Mutations in a helical minibinder of a Comamonas GNAT family N-acetyltransferase

The starting design is an 81-residue minibinder that lays its second and third helices against a GNAT family N-acetyltransferase from Comamonas. All structures and binding effects described here are computed predictions, not experimental measurements.

Target sequence: MHVRSYRSGDEIALWQVFHGAVHQLAVNHYSQAQLDAWAPQHPDWMEWRQRIQALKPFVAVCANDLPMGYADLQTNGYIDHFFVAPQYARQGVGRLLLAHIELAARQNGLPELTADVSLNAQAFFAHFGFELQRRQTPVVRGIALSNARMRKTL

Starting binder sequence: MSYTAEELRKMYEEFVERYIKGRGLDEDDPEIKWNIDMFLSFHDMAEHFKKQGDDEDVKKAERYMANRLRELKKAVKRKLQ

The predicted pose of the binder on its target:
Amino acid sequence: MHVRSYRSGDEIALWQVFHGAVHQLAVNHYSQAQLDAWAPQHPDWMEWRQRIQALKPFVAVCANDLPMGYADLQTNGYIDHFFVAPQYARQGVGRLLLAHIELAARQNGLPELTADVSLNAQAFFAHFGFELQRRQTPVVRGIALSNARMRKTL
Amino acid sequence: MSYTAEELRKMYEEFVERYIKGRGLDEDDPEIKWNIDMFLSFHDMAEHFKKQGDDEDVKKAERYMANRLRELKKAVKRKLQ
């Protein structure tokens, strides 16, 4: 298991990671309507491709280059996406991705990391040193999806 | 030995009819539903990429369709035991 940079075409498999993480790992924290608003069954595939291309995420892969998880780091220290495939949950994928992000952030002189963290992921981020900054309720496709801004000083 | 998206869709439909609907399994079972939803998503992607002339990504989507069909068959086999 290792982390590599995004490559064109990865967005195909990353849909499965994203959708699975949302619908299977967040199911106890959000209603089905909230999960569907977050990760719809029939998204605009052009928009999905463009979003992943813009994020240029780090991709955690197994020996066969199959994506196990992915996460980005923006130039201002913001993490937009952080998702682990359900079948690899609790196997150190999230820790590996975060370690890679922290290394990249320190190498770029960033003073902190921030993220808008879903209810189901807040314990993970807290365990790795992120602190709650504020609770918030953004609207996605017309549905309120409560999350929290969390921050880690580097 | 690769299959096209059309061939995989036909194989999928035959499998669902015979072994899910024909055996009274719940299509809303979380494991069954997940595999079905992802198979259909990759089929949509293959059709999208085909319209764009992106043959390499069509093949990638078809490989993920085949993988999801394989996993669906495994899940159904476990539930029929």

Binder F42, M45, F49, K60 and Y64 gather around target I12, while binder S41, D44, M45 and H48 lie against target W45. Polar links join binder D44 to target H42, binder R68 to target Q16, and binder D54 and D57 to target R49. Below, residues belong to the binder unless marked as the target's.

The first mutant carries F49→Y in helix 2, where the phenylalanine touches target I12 and R49. Relative to the starting design, it is predicted to be a better binder. The tyrosine keeps both contacts, and W34 gains a hydrogen bond to target H19. The added hydroxyl has no evident partner, so the local contacts do not explain the gain. This mutant becomes the running best.

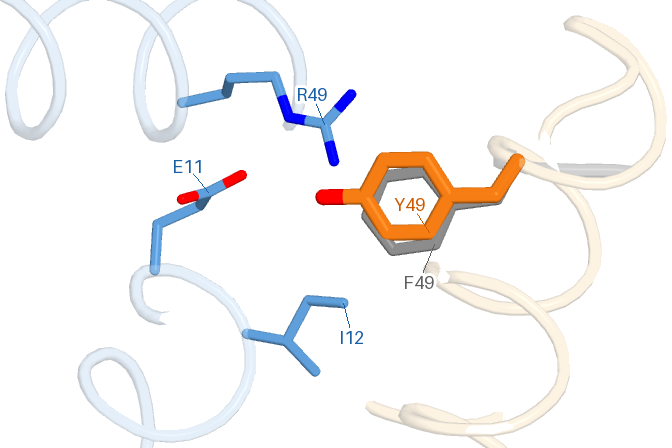
F49→Y beside target E11, I12 and R49, with the old side chain gray, the new one orange and target residues blue. Here and below, any dashes link polar atoms that lie close in one sampled model; the text follows the consensus of the predictions, so the two can differ.

W34→F, S41→A and H48→Y are combined along helix 2. W34 touches target Q16 and G20 besides bonding to target H19, S41 meets target W45, and H48 meets target W45 and M46. Computed binding is essentially unaltered, and the mutations are not kept. F34 retains only target G20, while A41 and Y48 preserve their predecessors' contacts. Y49 gains a hydrogen bond to target E11 and D57 loses its salt bridge, so gains and losses may cancel.

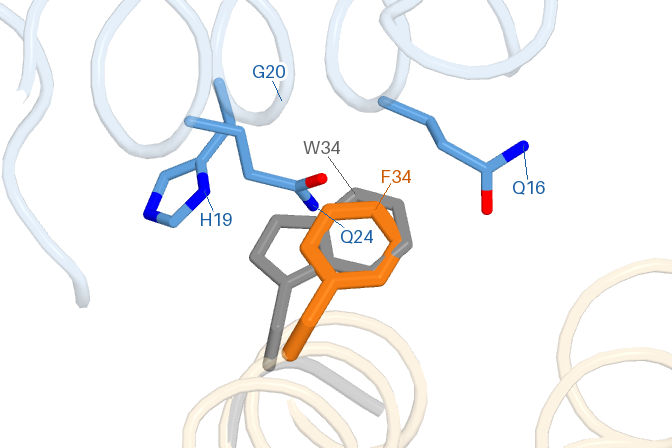
W34→F with target Q16, H19, G20 and Q24.

K60→A shortens a helix 3 lysine that rests against target I12. The prediction is that this leaves the binder binding far less tightly, and K60 stays. Alanine hardly reaches target I12, and W34, M38 and D44 lose contacts too. The hydrocarbon stretch of the lysine probably helps cover the isoleucine and steady the wider interface.

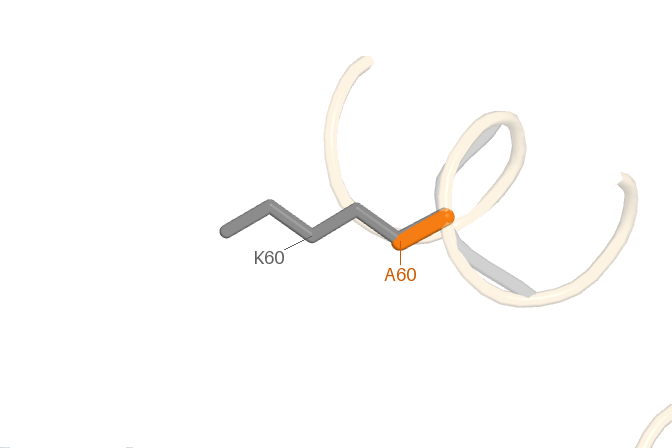
K60→A, with the earlier binder laid onto the mutant's pose.

H48→F alters a residue lying on target W45 and M46, while D54→K reverses the charge of a loop residue paired with target R49. In this model, the pair appears to leave the binder no better or worse, and it is set aside. F48 keeps the histidine's neighbors, K54 brings a like charge near target R49, and the D57 salt bridge disappears. New hydrogen bonds from Q52 to target R49 and from Y49 to target E11 may compensate, as may the phenyl ring.

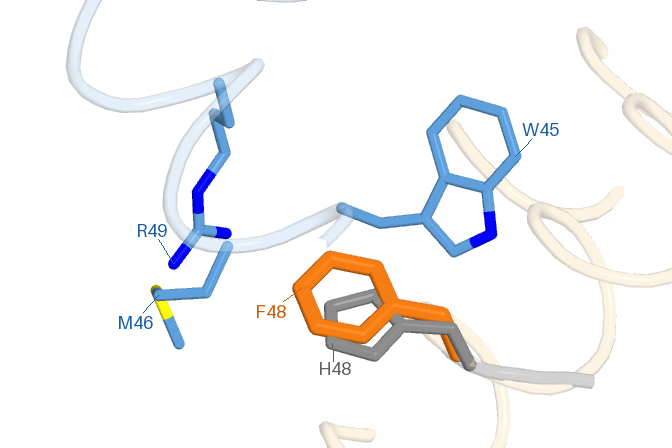
H48→F with target W45, M46 and R49.

Y49→W enlarges the ring that touches target I12 and R49. Relative to the running best, the mutant is predicted to be a poorer binder, so tyrosine remains. The tryptophan lies against target W45, M46 and R49 but leaves target I12. The indole may be too bulky for the tyrosine's place, and a new hydrogen bond from S41 to the backbone of target Q41 apparently does not make up for it.

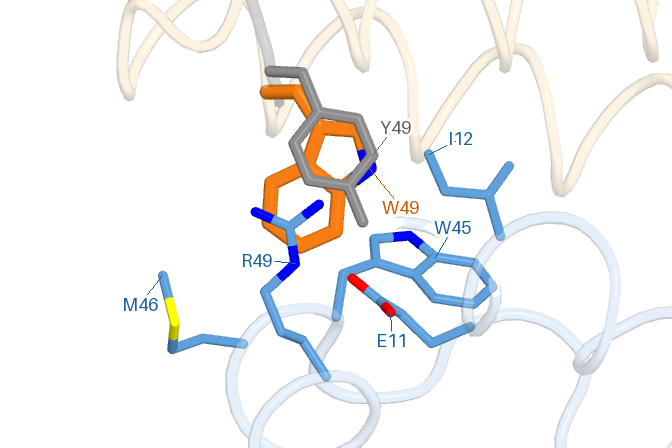
Y49→W with target E11, I12, W45, M46 and R49.

W34→A removes the ring that meets target Q16, H19 and G20, and D54→E lengthens the acid paired with target R49. The computed result is much weaker binding, and both are dropped. A34 touches only target Q24, E54 merely grazes target R49, and D37 loses its hold on target Q41. Losing the large aromatic surface is a plausible cause, although the two mutations cannot be separated.

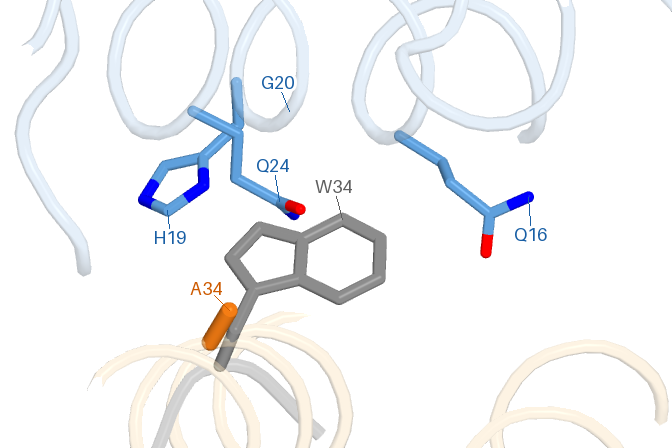
W34→A with target Q16, H19, G20 and Q24.

Y64→T replaces the helix 3 ring that covers target I12 and A13. This is expected to leave the binder binding far less tightly, and it is rejected. The model cannot place the mutant reliably, so no new contacts can be described. A short, branched threonine probably cannot cover this nonpolar patch, and it also suits a helix less well.

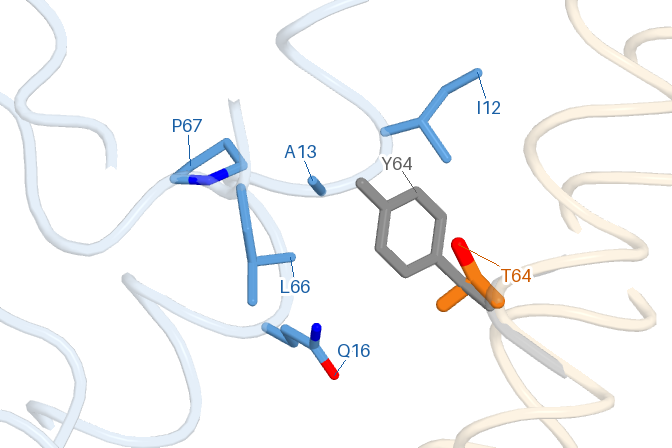
Y64→T laid onto the earlier design's pose, with target I12, A13, Q16, L66 and P67.

M38→A, Y49→L and K51→E come together in helix 2. M38 touches target W15, Q16 and H19, Y49 touches target I12 and R49, and K51 has no lasting target contact. In this model, the mutant appears far worse at binding and is discarded. No dependable arrangement of the complex emerges. Shrinking two interface side chains is a likely cause, but the charge reversal could also contribute.

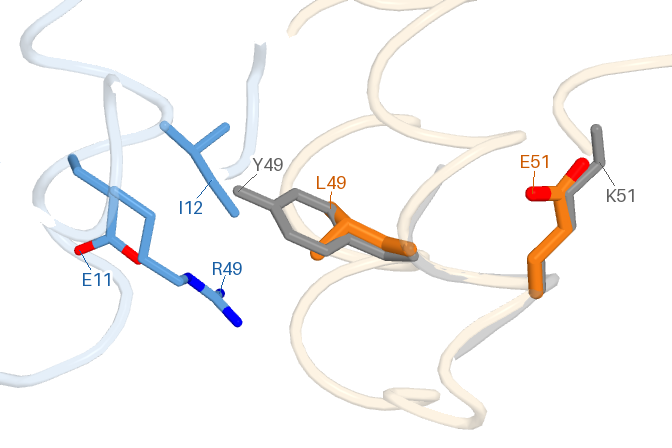
Y49→L and K51→E laid onto the earlier design's pose, with target E11, I12 and R49.

D37→S and D57→M remove two acids. D37 touches target Q41 and bonds to it through its own backbone, while D57 touches target I12, pairs with target R49 and sits near the like charge of target E11. Relative to the running best, this is predicted to be a far poorer binder, and both acids stay. S37 keeps the backbone bond and adds a side-chain bond to target Q41, and M57 meets target G9 and I12. The salt bridge is gone, but other mutants lose it without harm, so the contacts do not readily explain the drop.

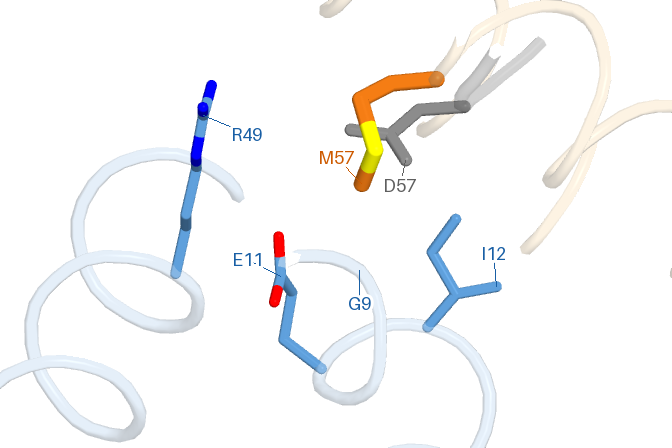
D57→M with target G9, E11, I12 and R49.

Y12→F in helix 1 accompanies M38→L and Q52→L in helix 2. Of the old residues, only M38 steadily contacts the target, at its W15, Q16 and H19. Computed binding is tighter, and all three mutations enter the running best. L38 keeps target Q16 and H19, L52 brushes target R49, and F12 stays out of the interface. W34 shifts to target H23, while K33 meets target Q32 and forms a salt bridge with target D36. Helix 2 may be better seated, though no single mutation can be credited.

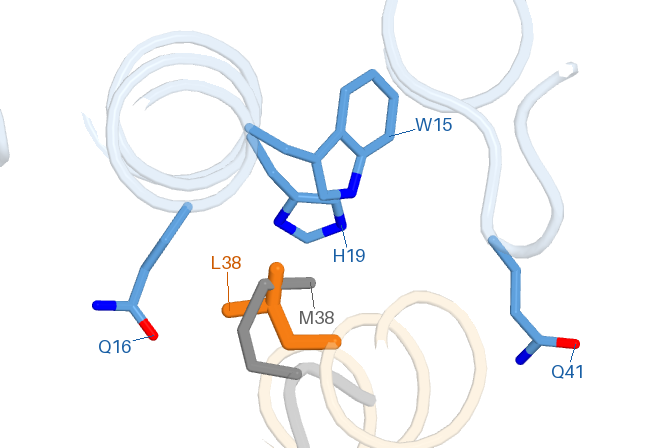
M38→L with target W15, Q16, H19 and Q41.

Y64→L exchanges the ring now touching target I12, A13 and Q16 for an aliphatic side chain. The binder is expected to bind far less tightly, and the mutation is not kept. As with threonine, the model finds no trustworthy placement. Hydrophobicity alone seems insufficient here, which suggests that the broad, flat shape of the ring matters.

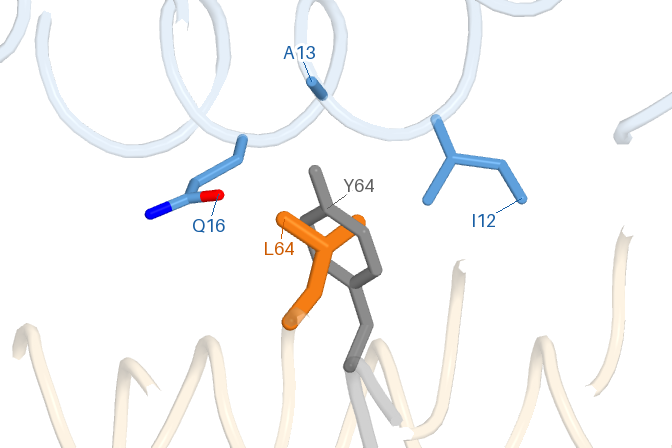
Y64→L with target I12, A13 and Q16.

H48→F and Y64→F make two rings less polar, the first lying on target W45 and M46 and the second on target I12, A13 and Q16. In this model, the pair appears to leave the binder better at binding, and both are carried forward. F48 additionally reaches target R49, and F64 keeps the tyrosine's contacts. Phenyl rings plausibly suit these largely nonpolar patches. H48→F gives no net gain alongside D54→K, however, and neither mutation is tested alone.

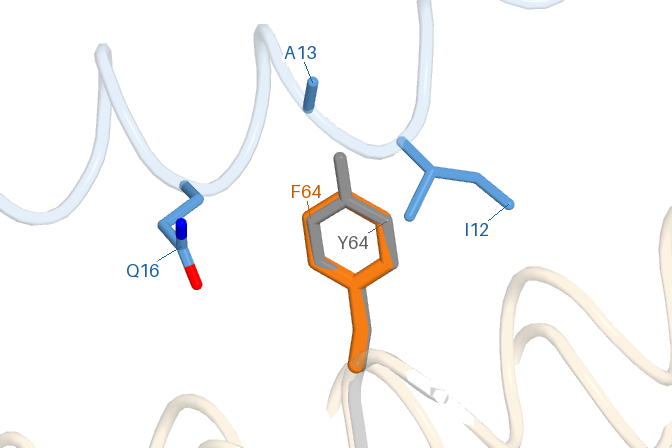
Y64→F with target I12, A13 and Q16.

S41→M is paired with F64→I. S41 now touches target P43 and hydrogen bonds to target W15 and the backbone of target Q41, while F64 covers target I12, A13 and Q16. Relative to the running best, the mutant is modelled as a poorer binder and is dropped. M41 touches target W15, H19 and Q41 without hydrogen bonding, I64 loses target Q16, and K33 loses its salt bridge. The missing hydroxyl, the missing ring or both could be responsible.

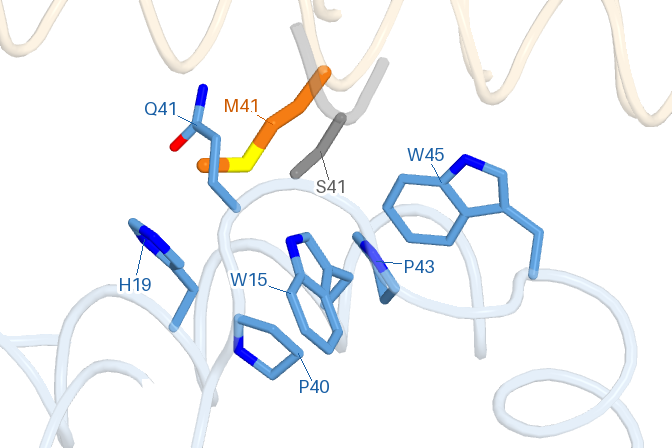
S41→M with target W15, H19, P40, Q41, P43 and W45.

D37→L replaces an aspartate that now hydrogen bonds to target H19 and Q41, close to the like charge of target D36. Computed binding is weaker, so D37 stays. Leucine keeps contact and a backbone bond with target Q41 but gives up target H19, and K33 parts from target Q32 and D36. The aspartate's polar bonds seem to be worth more than relief from the nearby charge.

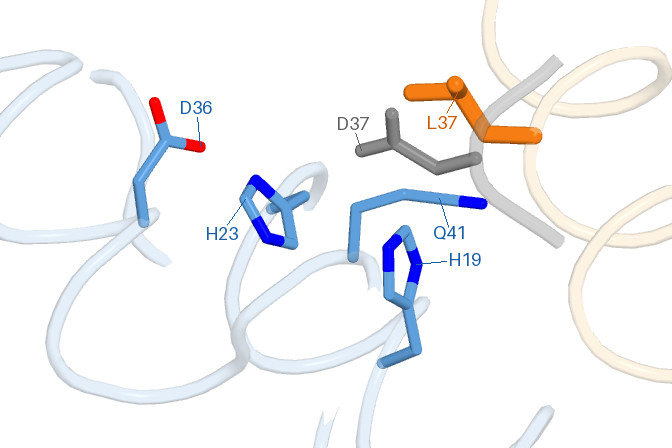
D37→L with target H19, H23, D36 and Q41.

D44→S shortens a helix 2 residue that touches and hydrogen bonds to target H42. By prediction, the binder holds the target about as tightly as before, and the running best is unchanged. Serine bonds to target W45 instead, while Y49 trades its bonds with target W45 and R49 for bonding to target E11. These polar partners appear to be largely interchangeable.

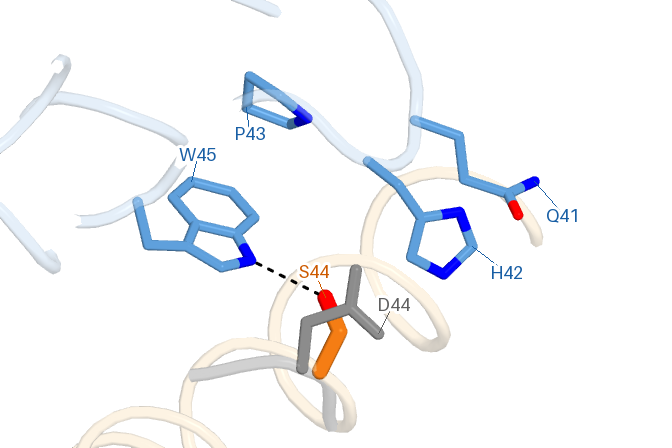
D44→S with target Q41, H42, P43 and W45.

R68→L removes the helix 3 arginine that hydrogen bonds to target Q16. In this model, the binder appears far worse at binding, and R68 is retained. The mutant has no well-defined position on the target. Leucine has neither the reach nor the hydrogen bond donors of arginine, so the result suggests that this polar link helps anchor helix 3.

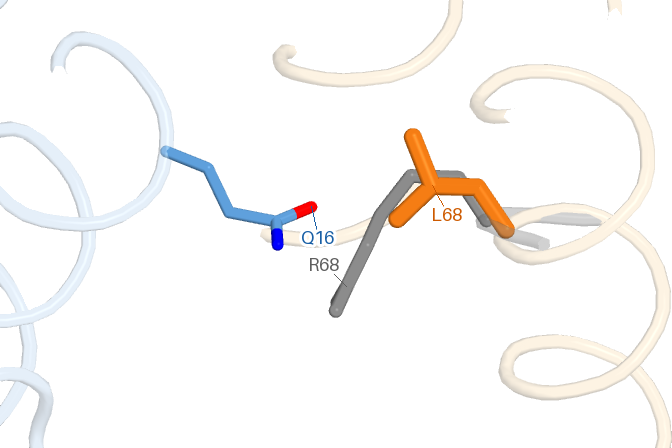
R68→L laid onto the earlier design's pose, with target Q16.

S41→N, D44→Q and Y49→L alter helix 2 together. S41 bonds to target W15 and Q41, D44 bonds to target H42, and Y49 touches target I12 while bonding to target W45 and R49. Computed binding is much weaker, and none is kept. N41 and Q44 preserve the old hydrogen bonds, but L49 only skims target I12 and R49, and D37 loses contacts with target H19 and Q41. Loss of the tyrosine is a likely cause, though Y49→L is never tested alone.

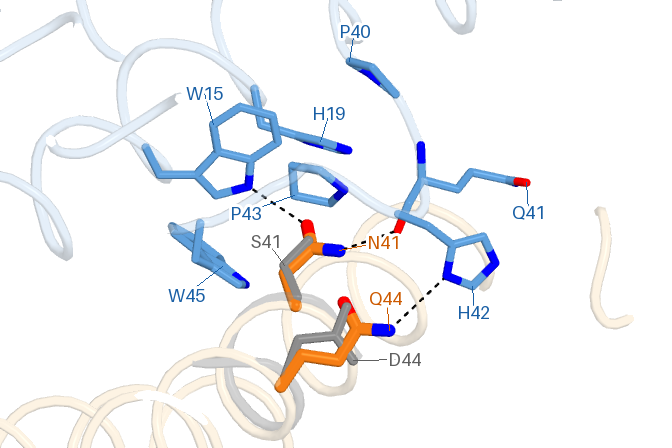
S41→N and D44→Q with target W15, H19, Q41, H42, P43 and W45.

F48→Y adds a hydroxyl to the ring lying on target W45, M46 and R49. The binder is expected to bind about as tightly, so F48 remains. Tyrosine still covers target W45 and M46 and now hydrogen bonds to target R49. That bond may only repay the cost of taking the hydroxyl out of water.

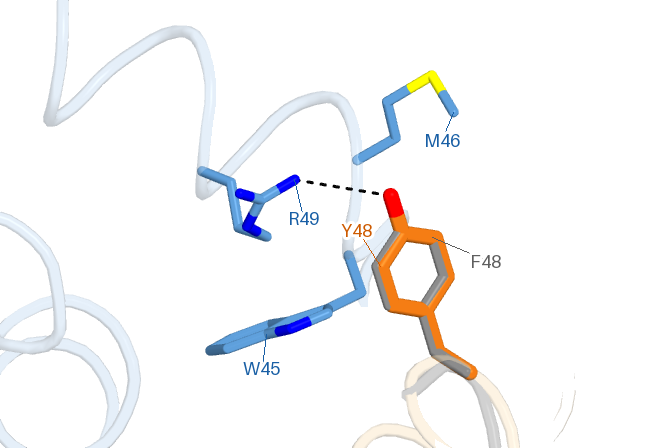
F48→Y with target W45, M46 and R49.

The best design overall carries Y12→F, M38→L, H48→F, F49→Y, Q52→L and Y64→F. It is predicted to bind far better than the starting design, and its interface is modelled with confidence.

Final binder sequence: MSYTAEELRKMFEEFVERYIKGRGLDEDDPEIKWNIDLFLSFHDMAEFYKKLGDDEDVKKAERFMANRLRELKKAVKRKLQ

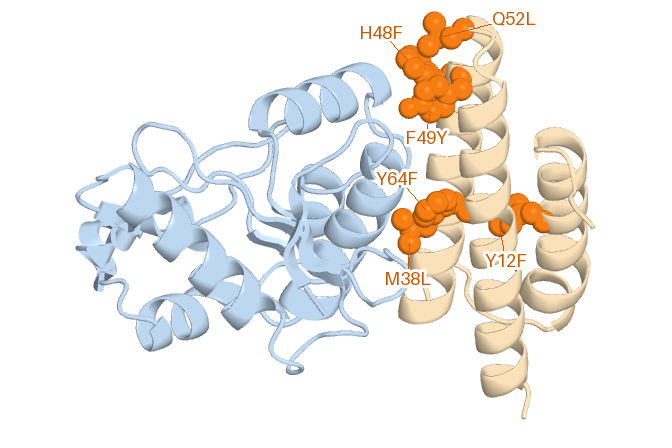
The whole final complex, with the target pale blue, the binder pale orange and side chains that differ from the start shown as orange spheres.

The predictions favor a binder that covers target I12 and W45 with nonpolar and aromatic side chains. Position 64 calls for a flat ring over target I12, A13 and Q16, and position 49 does best with tyrosine. Phenylalanine and tyrosine serve equally at position 48, over target W45 and M46. The long side chain of K60 helps cover target I12, as do F42 and M45, which are not varied. Along helix 2, the favored designs keep an aromatic residue at 34 and leucine or methionine at 38.

Around this core, the predictions favor R68 bonded to target Q16, D37 bonded to target H19 and Q41, and probably a small residue at 41, while position 44 accepts aspartate or serine. They argue against aliphatic or small residues at 64, tryptophan and probably leucine at 49, alanine at 60, and leucine in place of the polar side chains at 37 and 68.